# Shaping an antibody against a bacterial four-helix bundle

The target is a four-helix bundle protein from bacteria. Its sequence is: MKLDEFGALIKANELFDLVVEDILALERSFGIRRLADQQVGTADFIAANIEEGYGRGSQRVYAQFLIIARGSAQETKGPYGRMKHWFSAEKIEARQSLCDEIIGILTATITTLKSK

The site is a mostly helical surface where hydrophobic side chains lie among charged ones, many of them acidic. The binder is an antibody Fv that starts as: VH: QVQLVQSGAEVKKPGASVKVSCKASGYTFFDALLHWVRQAPGQGLEWMGRIDLDTGETKYAPRLQDRVTMTRDTSTSTVYMELSSLRSEDTAVYYCARTGRPRDFYWGQGTTVTVSS VL: DVVMTQSPLSLPVTLGQPASISCKSSQSLLFYKDLNLLNWFQQRPGQSPRRLIYWGSRRSSGVPDRFSGSGSGTDFTLKISRVEAEDVGVYYCMQGLEVPNTFGQGTRLEIK

Computed backbone of the complex, before any changes:
Amino acid sequence: MKLDEFGALIKANELFDLVVEDILALERSFGIRRLADQQVGTADFIAANIEEGYGRGSQRVYAQFLIIARGSAQETKGPYGRMKHWFSAEKIEARQSLCDEIIGILTATITTLKSK
Amino acid sequence: QVQLVQSGAEVKKPGASVKVSCKASGYTFFDALLHWVRQAPGQGLEWMGRIDLDTGETKYAPRLQDRVTMTRDTSTSTVYMELSSLRSEDTAVYYCARTGRPRDFYWGQGTTVTVSS
Amino acid sequence: DVVMTQSPLSLPVTLGQPASISCKSSQSLLFYKDLNLLNWFQQRPGQSPRRLIYWGSRRSSGVPDRFSGSGSGTDFTLKISRVEAEDVGVYYCMQGLEVPNTFGQGTRLEIK
Repeated sequence: MKLDEFGALIKANELFDLVVEDILALERSFGIRRLADQQVGTADFIAANIEEGYGRGSQRVYAQFLIIARGSAQETKGPYGRMKHWFSAEKIEARQSLCDEIIGILTATITTLKSK
Repeated sequence: QVQLVQSGAEVKKPGASVKVSCKASGYTFFDALLHWVRQAPGQGLEWMGRIDLDTGETKYAPRLQDRVTMTRDTSTSTVYMELSSLRSEDTAVYYCARTGRPRDFYWGQGTTVTVSS
Repeated sequence: DVVMTQSPLSLPVTLGQPASISCKSSQSLLFYKDLNLLNWFQQRPGQSPRRLIYWGSRRSSGVPDRFSGSGSGTDFTLKISRVEAEDVGVYYCMQGLEVPNTFGQGTRLEIK
């Protein structure tokens, strides 16, 4: 499977771009600044770990990096639930749903890779 | 596909106000920043401000902040830009522009506002 | 305000030849890693602008791959690998990092 056709990577890149735009919309209030800065990094790490795992060339190592990527997807999802004072419920749900789609694809792929 | 359709041309006298509308269609109206940019005849582009369609929060260029108001009506997917105390130098084409997904950026067709005595 | 300075302001190019436009900002536009909040727009005669490049180097949907953006920090370049007749127009860079967002002066590209 080509990396650029992997659904989890496609969605992770989409999520990262949406997270960047969400953070750019904020007023940089001190109440959210630290969470905002971390959010860009955790979203970036989803794609970064998928890419690194693929580049290592072993299915066992690839699965390990996908587990890390899934953790980063959870770390991106969680803080959105605590951002109700800065984003609408509709935006939060859309972002968390996209995280869940990524988590689901990664979970299925990890299972497949480990069954070998 | 996202489309931005602006209200028609306006002719105004100095001291009046103008309210330009920008109707958006598409699947993620609440998920975008909408910018207003103007272009005086023969001149470059000037950023006027932006509105967050999700929250209604606005940012204005400091030069215009005393005279510009941007609002949204989510029920009609429409954004408004009102510029008060018009001067002849406000004669320009006014554009709304937005990004929904970061790869996509759309401009309205432009609204000509002419301020003359 | 962040000042955006374009060069050249006028760019006559022979069809099929490459073109390059420079944009310099008065402060760094770096946001995260290699993402710089720098956009390039094209305005064809009589038309609304359209975005070619966002975040320094990313191509917007529907933009031909002959357009590319590069640079980081304060120095940015838009390149057209082979100029076509439909590329005639004015090109603007814009920074999106600080309020007010600001444009360069524009570069008029013409076929000579």

Numbering is sequential along each chain. Binder residues are marked VH or VL, and unmarked residues belong to the target. Every structure and change in binding here is predicted, not measured. Each step edits the parent sequence, the best design so far.

## Step 1

Does the VH D31I + VH D54N + VH P102Y + VL L37V variant hold the target as well as before? No, it is predicted to hold less well.

VH D31 and VH D54 form salt bridges with R95 and K91 respectively, and VH D54 also hydrogen-bonds to S88. Their neutral replacements lose these links. The packing of VH P102 against D17 and VL L37 against L24 also disappears, and the binder shifts, so no single edit can be blamed. The parent sequence stays.

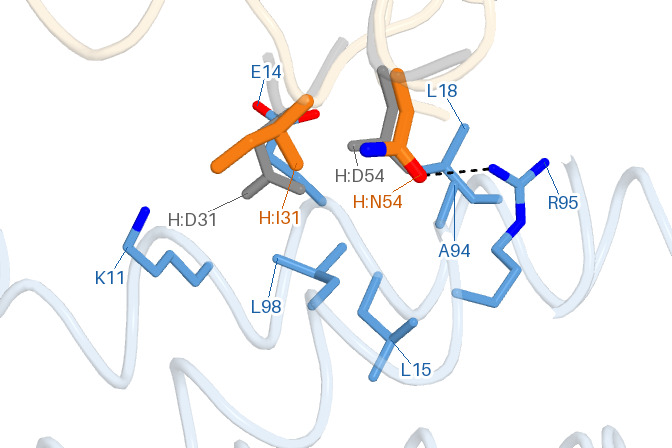
VH D54N and VH D31I (old side chains gray, new orange) with target residues including L18, A94 and R95 (blue), the old binder overlaid on the new pose. Dashes in these pictures mark polar contacts in a single prediction; the text counts only contacts that most of the models share.

## Step 2

Would one expect VH R101S + VL Y32W + VL Y54N + VL L97K to weaken binding? Yes, weaker binding is expected.

In CDR-L1, VL W32 keeps the tyrosine's contacts with F16, V40 and G41 and its hydrogen bond to D44. Framework residue VL N54 and VH R103 gain polar links to D17, while VL R58 loses its salt bridge there and VL F31 leaves L24. These exchanges may be unfavorable overall, and the edits are dropped.

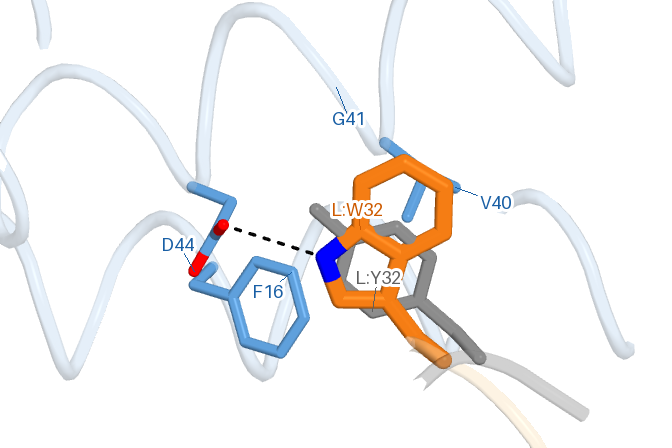
VL Y32W beside target F16, V40, G41 and D44.

## Step 3

What is the verdict on VH T28N + VL L35I? Neutral, by prediction.

VH position 28 makes no lasting target contact with either side chain. VL I35 rests against F16 as the leucine does, consistent with a swap between similar hydrophobic residues. Neither edit is kept.

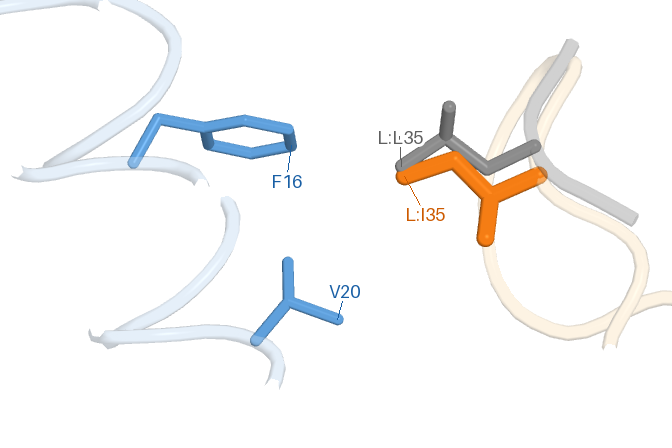
VL L35I beside target F16 and V20.

## Step 4

Does the binder hold on as well with VH D31N + VH R101T? Yes, about as well in the model.

VH D31 pairs with R95 but sits near acidic D22. Asparagine gives up both attraction and repulsion, which may cancel, and leans on K91, while VH D54 loses its hydrogen bonds to S88. VH R101 has only a glancing contact with E14 to lose. The parent sequence is unchanged.

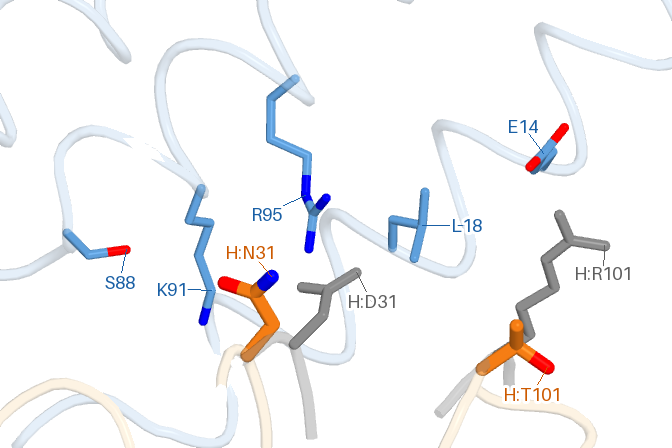
VH D31N and VH R101T with target E14, S88, K91 and R95.

## Step 5

Should one anticipate weaker binding from VH E57Y + VL F31V + VL Y32F + VL K33V? Yes, far weaker binding is predicted.

The variant cannot be placed reliably on the target, so its contacts are unknown. In the parent sequence, VL F31 covers V20, L24 and V40, while VL Y32 and VL K33 both bond to D44. Shrinking that cover and removing both polar partners plausibly outweighs any relief of repulsion between VH E57 and E27. The edits are discarded.

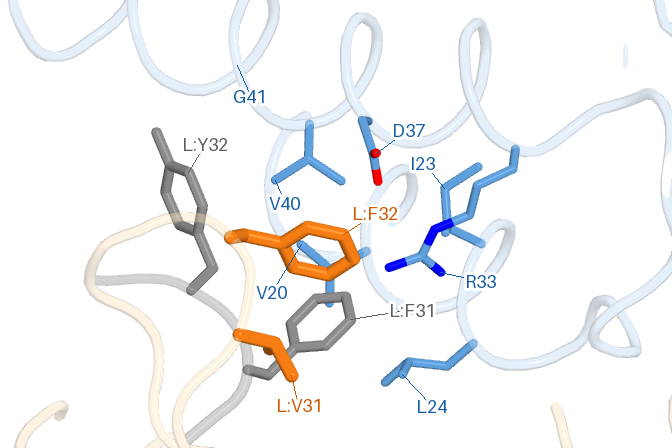
VL Y32F and VL F31V with target residues including V20, L24 and V40.

## Step 6

How does VH R50L + VH G100Y fare? It is predicted to be detrimental.

VH R50 only brushes L24 and A25, and VH G100 brushes E21. Neither replacement keeps a stable contact. VH K59 also loses its salt bridge to E27, suggesting an indirect cost. The parent sequence stands.

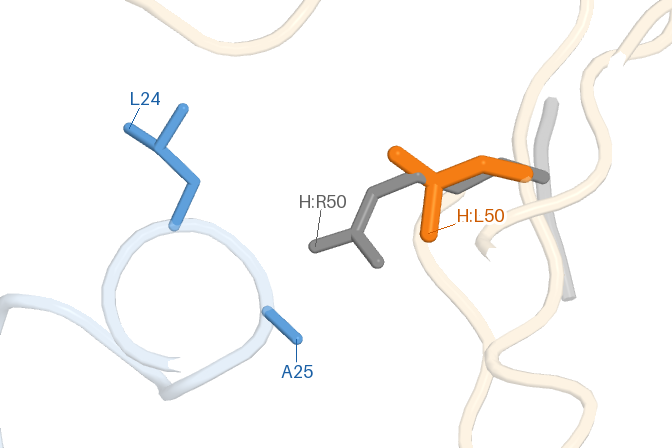
VH R50L near target L24 and A25.

## Step 7

Does VH D52N + VL L35I preserve the hold on the target? Yes, and the predicted hold is even better.

In CDR-H2, VH D52 merely grazes A25, whereas asparagine, whose amide can donate a hydrogen bond, bonds to its backbone. VL I35 still meets F16. Since that edit belongs to the neutral pair in step 3, the new bond is the likelier explanation, though VH D52N is not tested alone. Both edits carry forward.

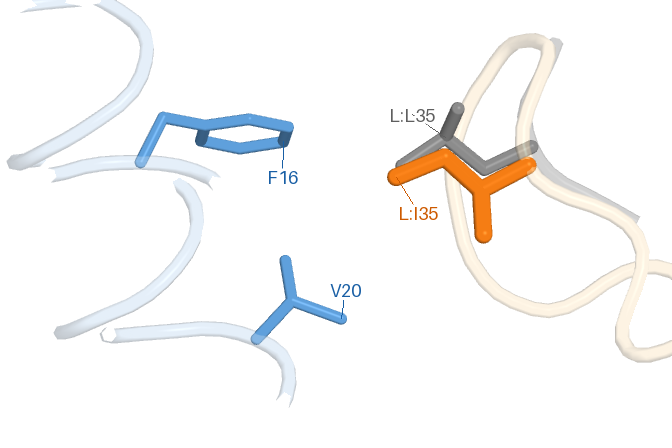
VL L35I with target F16 and V20.

## Step 8

Would one expect VH T55I + VL L30F to bind less well than the parent sequence? No, better binding is expected.

VH T55 scarcely reaches W86, while isoleucine settles against F87, a suitable hydrophobic partner in the same target loop. VL position 30 has no steady contact before or after, although an indirect contribution remains possible. Both edits join the parent sequence.

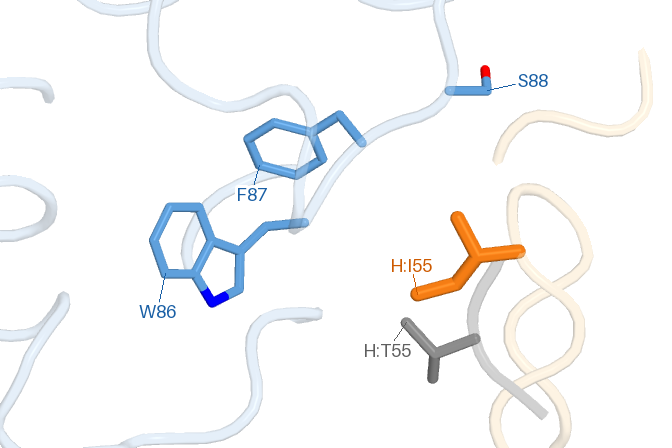
VH T55I beside target W86, F87 and S88.

## Step 9

What is the verdict on VH F29L + VH D31E + VH R101N + VL L37V? Beneficial, according to the prediction.

The edited residues explain little. VH L29 stays off the target, VH E31 skims K91, VL V37 retains the contact with L24, and VH N101 gives up a salt bridge that the arginine now makes with E14. The gain may come from new packing nearby: VH F30 on K91, VH T99 on E21 and VL I35 on V20. All four edits are kept.

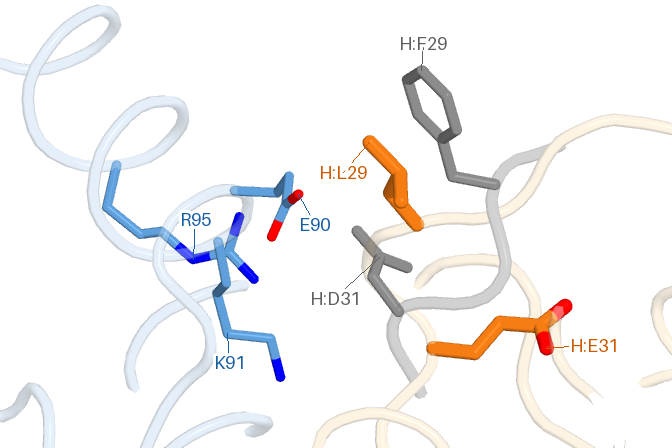
VH D31E and VH F29L with target E90, K91 and R95.

## Step 10

Does the VH L33V + VL F31M variant hold on as well as before? No, its modelled hold is weaker.

VH V33 still meets A25. VL M31 keeps V20, I23 and L24 but misses V40, which the phenylalanine reaches, so a broad ring may suit this patch better than a flexible chain. The packing of VH F30 on K91 and VH T99 on E21 also goes. Neither edit is retained.

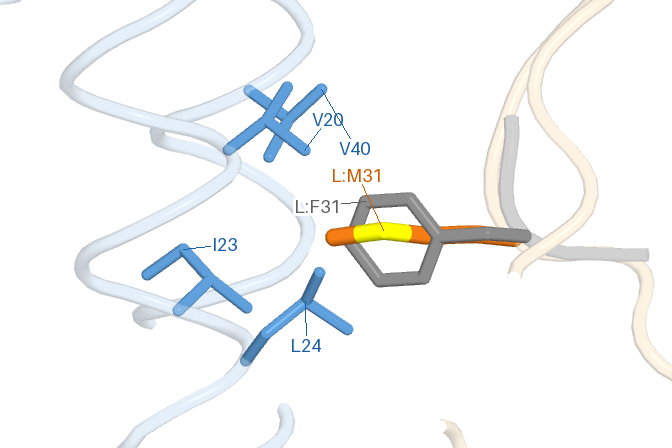
VL F31M with target V20, I23, L24 and V40.

## Step 11

Would one anticipate weaker binding from VH P102A + VH R103Y? No, comparable binding is predicted.

In CDR-H3, VH P102 lies against D17 and L18, whereas alanine only grazes E21. Tyrosine loses the faint contact of VH R103 with D17. These contacts appear dispensable, but the parent sequence stays.

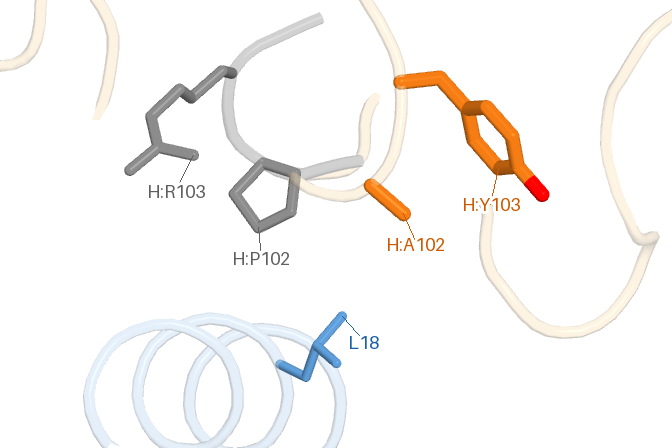
VH P102A and VH R103Y near target L18, the old binder overlaid on the new pose.

## Step 12

How does VH R50Y + VL W55Y turn out? The computed effect is detrimental.

In CDR-L2, VL W55 covers D17 and V20. Tyrosine keeps V20 but trades D17 for packing and a hydrogen bond with E21, while VH Y50 loses the arginine's light touch on A25. An added hydrogen bond does not guarantee a gain, and either edit could be responsible. Both are dropped.

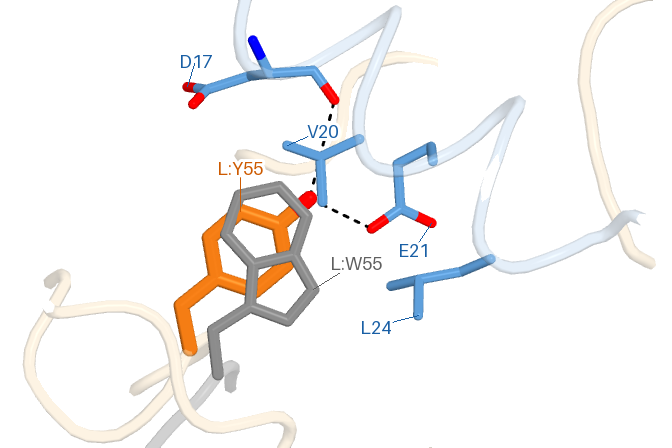
VL W55Y with target D17, V20, E21 and L24.

## Step 13

Is the target held as well after VH F30T + VH R103P? Yes, about equally well by prediction.

In CDR-H1, VH F30 lies against K91 and A94, while the smaller threonine hardly reaches K91. Proline removes the marginal contact of VH R103 with D17. Neither original side chain seems essential, and the parent sequence remains.

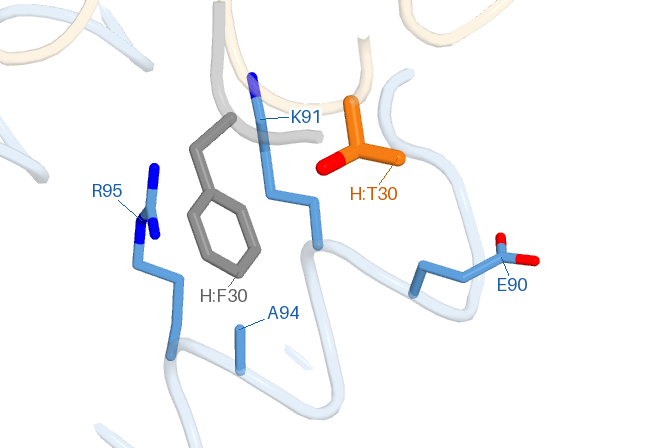
VH F30T near target E90, K91, A94 and R95.

## Step 14

Should one expect VH T99N + VL Y32F + VL W55F + VL L97Q to weaken binding? Yes, much weaker binding is expected.

VL F32 keeps the tyrosine's packing but lacks the hydroxyl that bonds to D44. VH N99 still bonds to E21, VL F55 still covers D17 and V20, and VL Q97 loses only slight contacts. Elsewhere, VH I55 leaves F87 and VL I35 leaves V20. The missing hydroxyl is a plausible contributor, but it is not isolated. The edits are discarded.

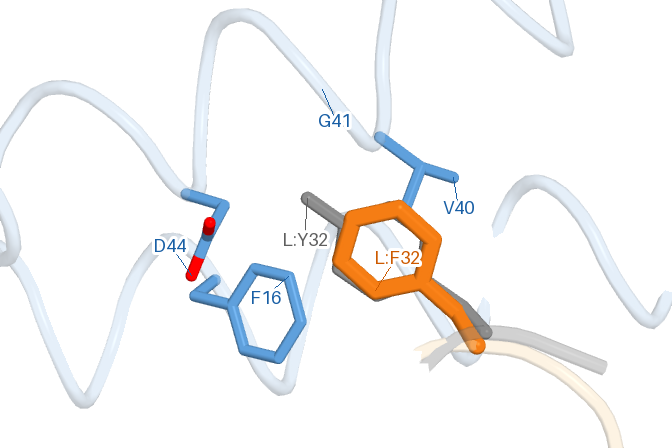
VL Y32F beside target F16, V40, G41 and D44.

## What this target wants

The best design comes from step 9 and is predicted to bind far better than the start, with a confidently modelled interface. It carries VH F29L + VH D31E + VH D52N + VH T55I + VH R101N + VL L30F + VL L35I + VL L37V.

Its sequence is: VH: QVQLVQSGAEVKKPGASVKVSCKASGYTLFEALLHWVRQAPGQGLEWMGRINLDIGETKYAPRLQDRVTMTRDTSTSTVYMELSSLRSEDTAVYYCARTGNPRDFYWGQGTTVTVSS VL: DVVMTQSPLSLPVTLGQPASISCKSSQSLFFYKDINVLNWFQQRPGQSPRRLIYWGSRRSSGVPDRFSGSGSGTDFTLKISRVEAEDVGVYYCMQGLEVPNTFGQGTRLEIK

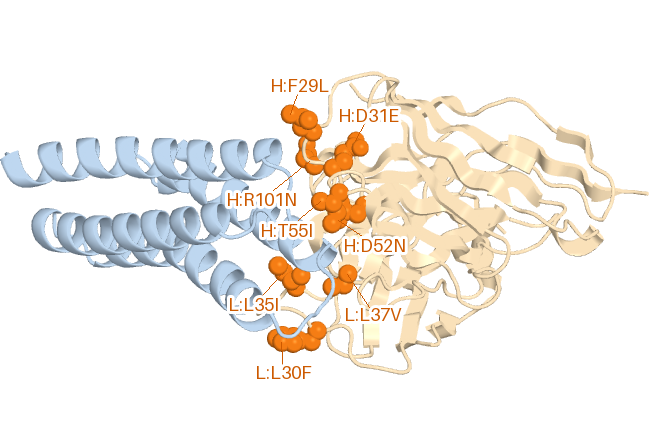
The final complex, with the target pale blue, the binder pale orange and side chains that differ from the start as orange spheres.

The predictions favor hydrophobic cover over F16, V20, I23, L24 and V40, supplied by aromatic VL F31, VL Y32 and VL W55 and aliphatic VL I35 and VL V37. Around that patch, they favor complementary polar partners: VL Y32 and VL K33 for D44, VL R58 for D17, VH T99 for E21, VH K59 for E27, and acidic VH D54 for S88 and K91. A hydrogen-bond donor at VH 52 facing the A25 backbone and a hydrophobic residue at VH 55 facing F87 each accompany gains.

VH positions 30, 102 and 103 tolerate some substitutions. With the caution that edits come in groups, the predictions disfavor removing the ring at VL 31, the hydroxyl at VL 32 or the charge at VH 54, shrinking VL W55, or replacing VH R50.